Nanobody replacements against a Halomonadaceae cation transporter

The target is a cation transporter from Halomonadaceae, possibly a single domain of it: MSMINTIQAHVIGASRYEVEGIKGAKLIIMNEADPTNDNLFGFQTSTMSAPYEMVDRIRELNPRLPGNLELDVEIRASQGKVTMHAIAVREASVSGRSRQADAKPDAASGKTS

The starting nanobody, numbered sequentially along its chain: QVQLVESGGGLVQAGGSLRLSCAASGSISRYAIWGWYRQAPGKQRELVAAINGNGKTIYADSVKGRFTLSRDNAKNTVYLQMNSLKPEDTAVYYCNVLLFNEYWGQGTQVTVSS

All structures and binding outcomes here are predictions from modeled target-binder complexes, not measurements.

Round 1. With I33V in CDR1 and I58E in CDR2, the nanobody is about as likely to bind as before, by the model. Val33 is a carbon smaller than isoleucine but still reaches the target's Met3, Asn5 and Ile75. Glu58 stays against target Met3 and lets go of Met1, with no evident net cost. The starting design is retained.

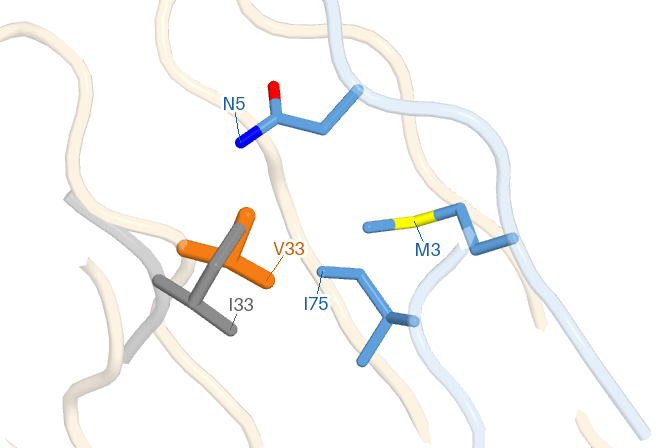
I33V beside target Met3, Asn5 and Ile75, with the old side chain in gray, the new one in orange and target residues in blue. Here and below, any dashes link polar atoms that lie close in one sampled model; the discussion ignores those that don't recur across predictions.

Round 2. R30Y in CDR1 and Y59F in CDR2 leave predicted binding essentially unchanged. Arg30 has no consistent partner, and tyrosine there only grazes target Asp102. Position 59 brushes target Met1 with or without its hydroxyl. Both positions seem peripheral, and neither replacement is kept.

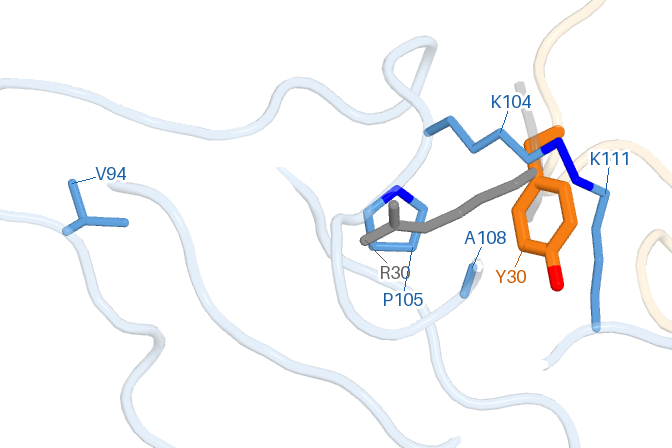
R30Y, shown with target Val94, Lys104, Pro105, Ala108 and Lys111.

Round 3. The CDR3 pair L98Y and F100I is computed to be strongly unfavorable. Originally Leu98 rests on the target's Val82 and Met84, while Phe100 spreads over its Ile7, Ala9, Ile29, Asn31 and Met48. The variant cannot be placed reliably, so its contacts are unknown. Isoleucine may cover this largely nonpolar patch less well, or tyrosine may crowd position 98. The starting design stands.

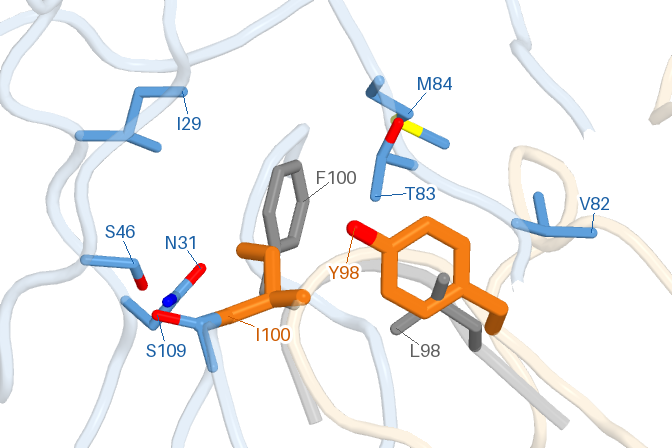
F100I and L98Y near target Ile29, Asn31, Ser46, Val82 and Met84.

Round 4. Y31W and F100D make a much poorer predicted binder. The nanobody's Tyr31 lies along target Ile7 and Gln8 and hydrogen-bonds through its backbone to Asn5. No dependable pose emerges for the variant. A carboxylate on the greasy surface that Phe100 covers would plausibly be costly, though the bulkier Trp31 could also contribute. Both are discarded.

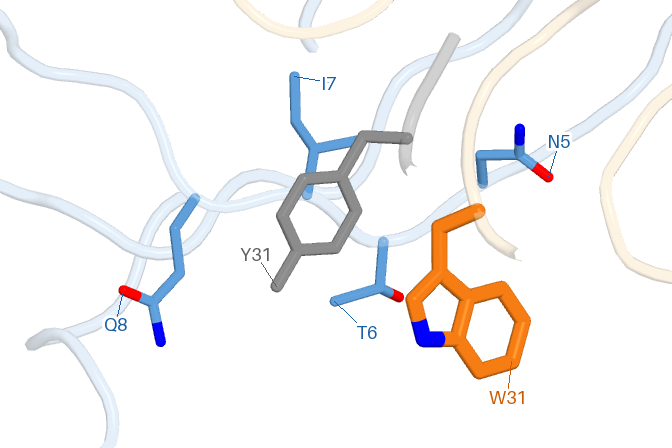
Y31W alongside target Asn5, Thr6, Ile7 and Gln8.

Round 5. After Y31T, I33T and F100L, the design is predicted to bind more weakly. Its placement is again uncertain. Leucine preserves the hydrophobicity of Phe100 without the flat ring, Thr33 brings a hydroxyl to where isoleucine meets target Met3 and Ile75, and Thr31 is much shorter than tyrosine. These effects cannot be separated, and the starting design remains in place.

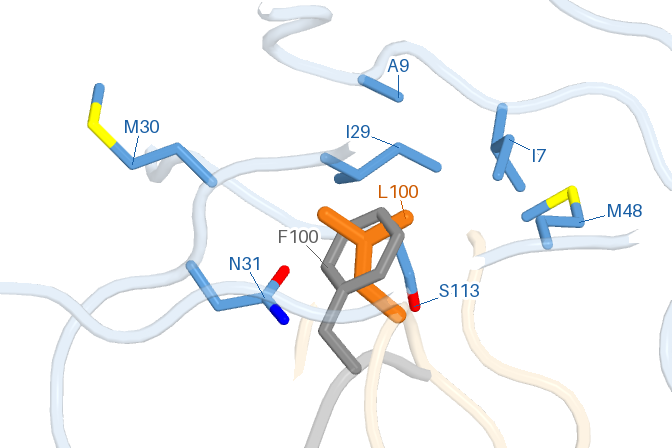
F100L among target Ile7, Ala9, Ile29, Asn31 and Met48.

Round 6. Combining I33V with L98K is predicted to stabilize the complex. Val33 now meets target Ile75 and Met84, leaving Met3 and Asn5. Lys98 retains leucine's contact with target Met84 and hydrogen-bonds to the backbone of Val82, as suits a flexible hydrocarbon chain with a polar tip. The nanobody's Gln1 and Asn101 also gain hydrogen bonds to target Thr36 and Gln44, respectively, while Leu99 slips off Ile7. I33V was part of a neutral pair in round 1, so lysine is the likelier contributor, though it is not tested alone. This becomes the best design so far.

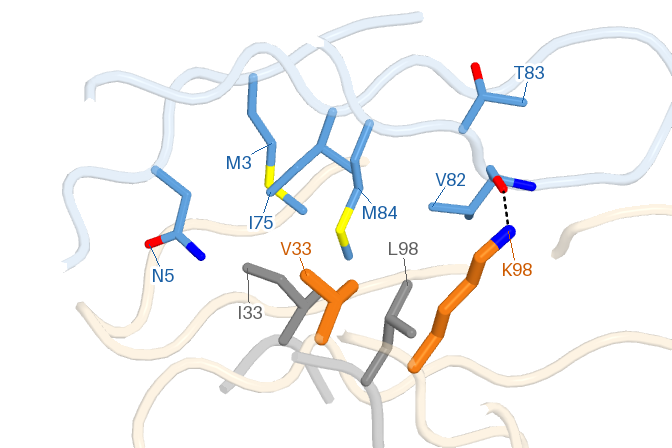
I33V and L98K with target Met3, Asn5, Ile75, Val82 and Met84.

Round 7. The CDR2 replacements A50M and I58L are computed to be favorable. Ala50 hardly reaches target Met3, whereas methionine extends across Met3, Ile75 and Ala77, probably filling unused nonpolar space. Leu58 adds target Ser2 to the Met1 and Met3 contacts of isoleucine. Among other adjustments, the backbones of binder Arg45 and Gly53 form hydrogen bonds to target Gly80 and Asn5, respectively, and Lys98 loses its bond to Val82. Both replacements are carried forward.

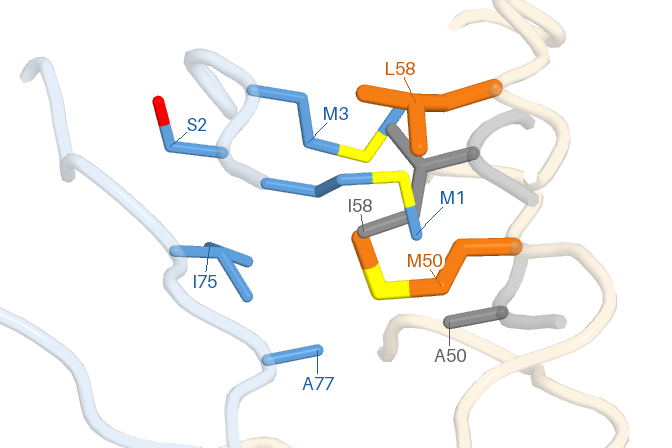
I58L and A50M against target Met1, Ser2, Met3, Ile75 and Ala77.

Round 8. L58N, together with Y103F in CDR3, makes binding less likely, by the model. Asn58 keeps target Met1 and hydrogen-bonds to the Ser2 backbone, but gives up Met3, which every other residue tried here touches. Phe103 loses tyrosine's faint contact with target Asp34. In the framework, Tyr37 and Arg45 disengage from target Val82 and Gly80. The new bond apparently cannot offset these losses, so the round 7 design stays.

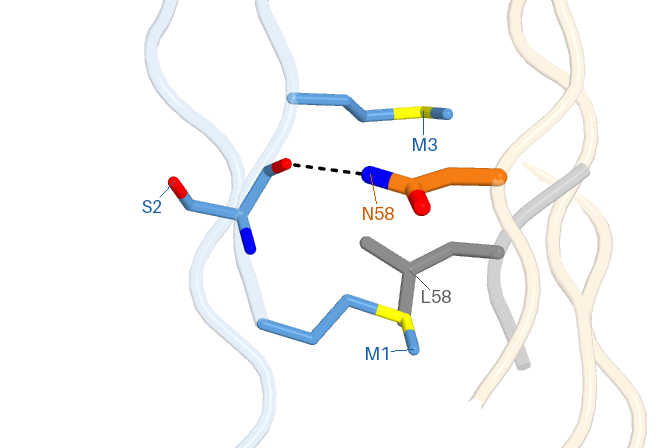
L58N next to target Met1, Ser2 and Met3.

Round 9. K98W, F100H and N101H are predicted to destabilize the complex severely. In the best design so far, Lys98 lies on target Val82 and Met84, Phe100 covers Ile7, Ile29, Asn31, Ser46 and Met48, and Asn101 makes only glancing contacts. The variant has no trustworthy pose. Tryptophan may be too bulky and His100 too small and polar, but no single cause can be assigned. None is adopted.

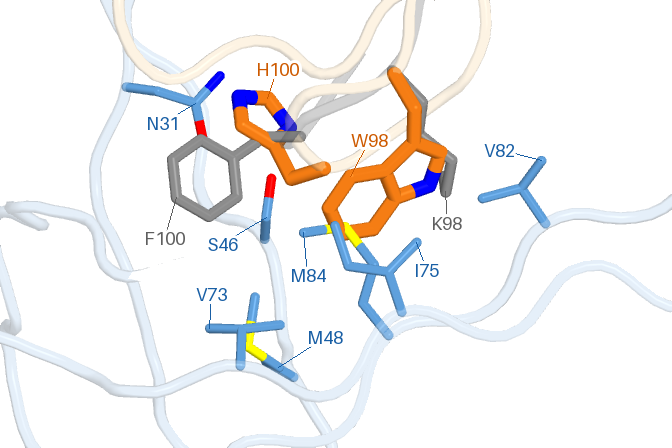
F100H and K98W laid onto the earlier design's pose, near target Asn31, Ser46, Met48, Val82 and Met84.

Round 10. G53Y and K56H in CDR2 yield a poorer predicted binder. Where Gly53 offers a backbone hydrogen bond to target Asn5, tyrosine lies against Asn5 and Thr6 and bonds to the Thr6 backbone. His56, like lysine, scarcely meets target Met3. Meanwhile, binder Asn52 loses its hydrogen bond to the target's Ile4 backbone, so the large ring may disturb the loop's fit along this strand. The round 7 design holds.

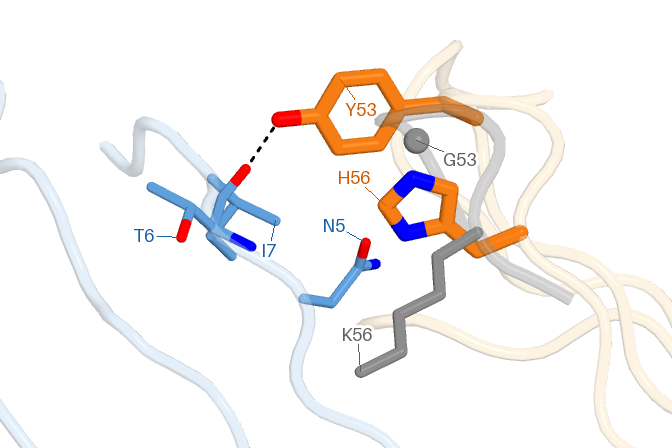
G53Y and K56H by target Asn5, Thr6 and Ile7.

Round 11. With N52A and K56N, the nanobody is predicted to bind more tightly. Ala52 still touches target Met3 and Asn5 but cannot make asparagine's hydrogen bond to the Ile4 backbone. Asn56 takes over that bond and sits against Met3 more fully than lysine does, and binder Asn54 now bonds to the Ile4 backbone too. Shrinking position 52 may let these short amides reach the strand. Although Val33, Arg45 and Leu47 of the binder each shed a contact, this is now the best design so far.

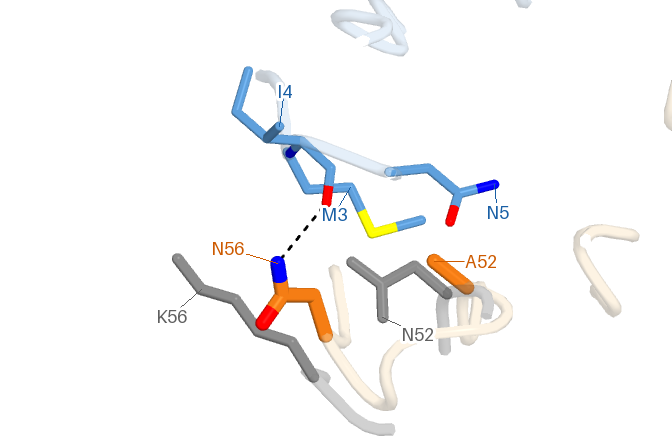
N52A and K56N along target Met3, Ile4 and Asn5.

Round 12. Y31N, G53S and L99Y together give a better predicted binder. The nanobody's Asn31 keeps target Ile7 and trades tyrosine's bond to Asn5 for one to the Gln8 backbone. Ser53 preserves glycine's backbone bond to target Asn5 and adds a side-chain bond with little extra bulk. Tyr99 spans target Ile7 and Met84, where leucine reaches only Ile7. Binder Asn54 also engages Asn5, and Phe100 picks up Met84. Any of the three could help, and all are kept.

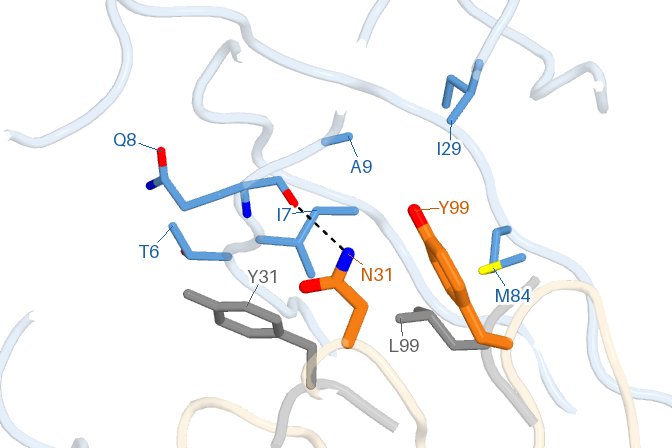
Y31N and L99Y near target Thr6, Ile7, Gln8, Ile29 and Met84.

Round 13. By the model, A52L, N54Q and Y59F leave the design far less likely to bind. Leu52 touches the same target Met3 and Asn5 as alanine, but the longer Gln54 abandons the bonds to Ile4 and Asn5 for one to the Thr6 backbone. Phe59 loses a marginal contact with target Met1. The nanobody shifts, breaking the bonds from Asn56 to target Ile4 and from Tyr103 to target Asp34. Since Y59F seemed harmless in round 2, added bulk at 52 or 54 is the likelier cause. The round 12 design remains.

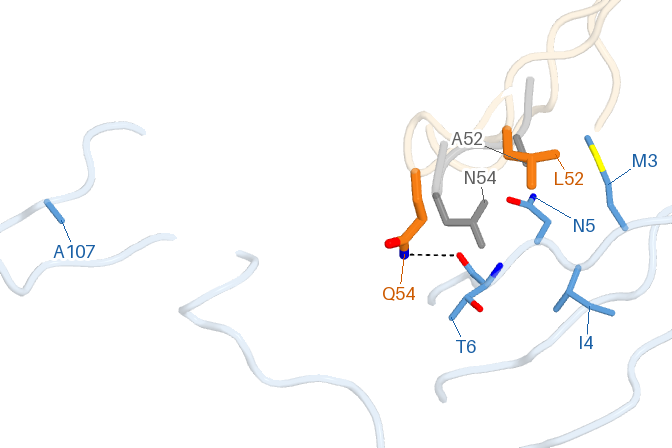
N54Q and A52L beside target Met3, Ile4, Asn5 and Thr6.

Round 14. T57E and L58M in CDR2 are computed to be roughly neutral. Glu57 only skims target Met3, as threonine does. Met58 covers the same target Met1, Ser2 and Met3 as leucine, suggesting that either nonpolar chain fits. Neither replacement is taken up.

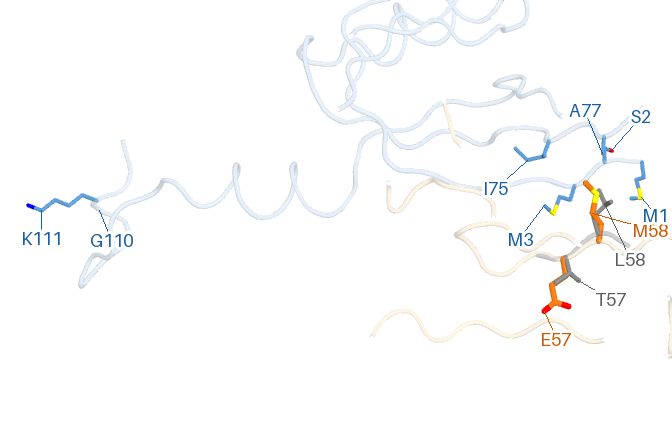
L58M and T57E with target Met1, Ser2, Met3, Ile75 and Ala77.

Round 15. The design carrying Y99H and Y103F is predicted to bind much more weakly. The smaller His99 hardly reaches target Ile7 and Met84, on which tyrosine rests. Phe103 lacks the hydroxyl that bonds to target Asp34 and loses that contact entirely. The pose changes, with binder Phe100 leaving Met84 and Asn101 leaving Asp34. Both tyrosines plausibly help seat CDR3, and both are retained.

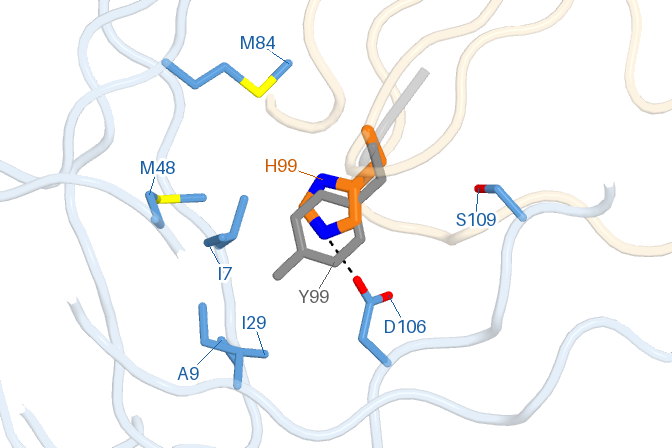
Y99H among target Ile7, Ala9, Ile29, Met48 and Met84.

Round 16. N31S and F100Y are computed to be highly unfavorable. Ser31 still touches target Ile7 but loses the bond to the Gln8 backbone. Of the target residues under Phe100 (Ile29, Asn31, Ser46, Met48 and Met84), tyrosine keeps only Ser46. The nanobody moves, and its Asn101 and Tyr103 no longer rest against target Asp34. The added hydroxyl may fit this patch poorly, although Ser31 could share responsibility. Both are dropped.

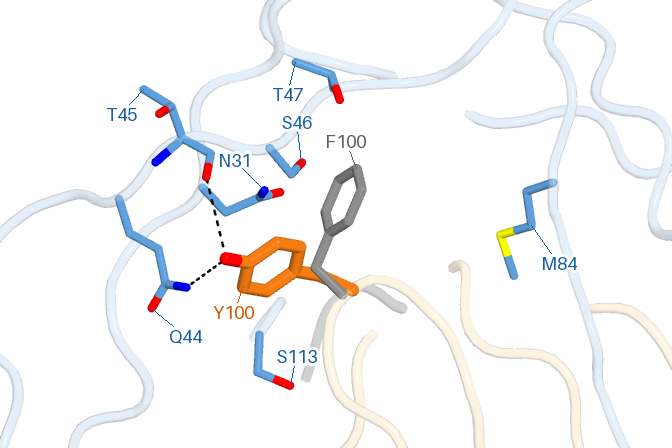
F100Y near target Asn31, Gln44, Ser46 and Met84.

The best design overall comes from round 12 and carries Y31N, I33V, A50M, N52A, G53S, K56N, I58L, L98K and L99Y. It is a far better predicted binder than the start, with a confidently modeled interface.

Its sequence is: QVQLVESGGGLVQAGGSLRLSCAASGSISRNAVWGWYRQAPGKQRELVAMIASNGNTLYADSVKGRFTLSRDNAKNTVYLQMNSLKPEDTAVYYCNVKYFNEYWGQGTQVTVSS

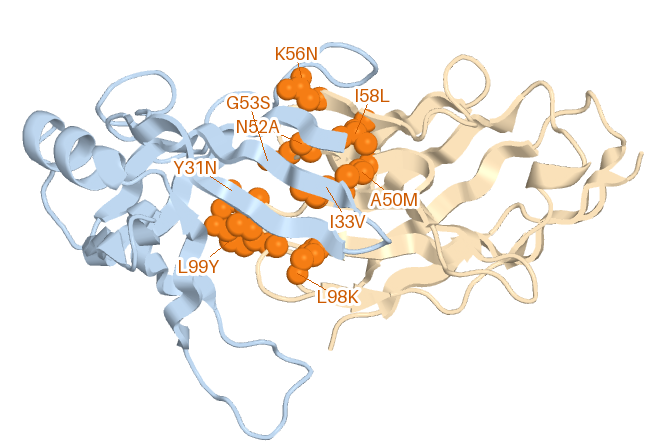
The whole final complex, with the target in pale blue, the binder in pale orange and side chains that differ from the start as orange spheres.

For this target, the predictions favor nonpolar coverage combined with short hydrogen-bonding side chains, though every replacement was tested alongside others. In CDR3, they favor Phe100 over the patch around target Ile29, Met48 and Met84, Tyr99 across Ile7 and Met84, flexible Lys98 against Val82, and Tyr103 with Asn101 at the Asp34 loop. Along the target's first strand, they favor small Ala52 and compact polar residues at binder positions 31, 53, 54 and 56, which bond to Ile4, Asn5 and Gln8. Met50 and leucine or methionine at 58 suit the surface around target Met3, with Val33 against Ile75.

The predictions argue against replacing Phe100, since every variant that does so fares worse. They also discourage aromatics at 98, extra bulk at 52 to 54, and removing the hydroxyl of Tyr103. Binder positions 30, 57 and 59 appear to matter little.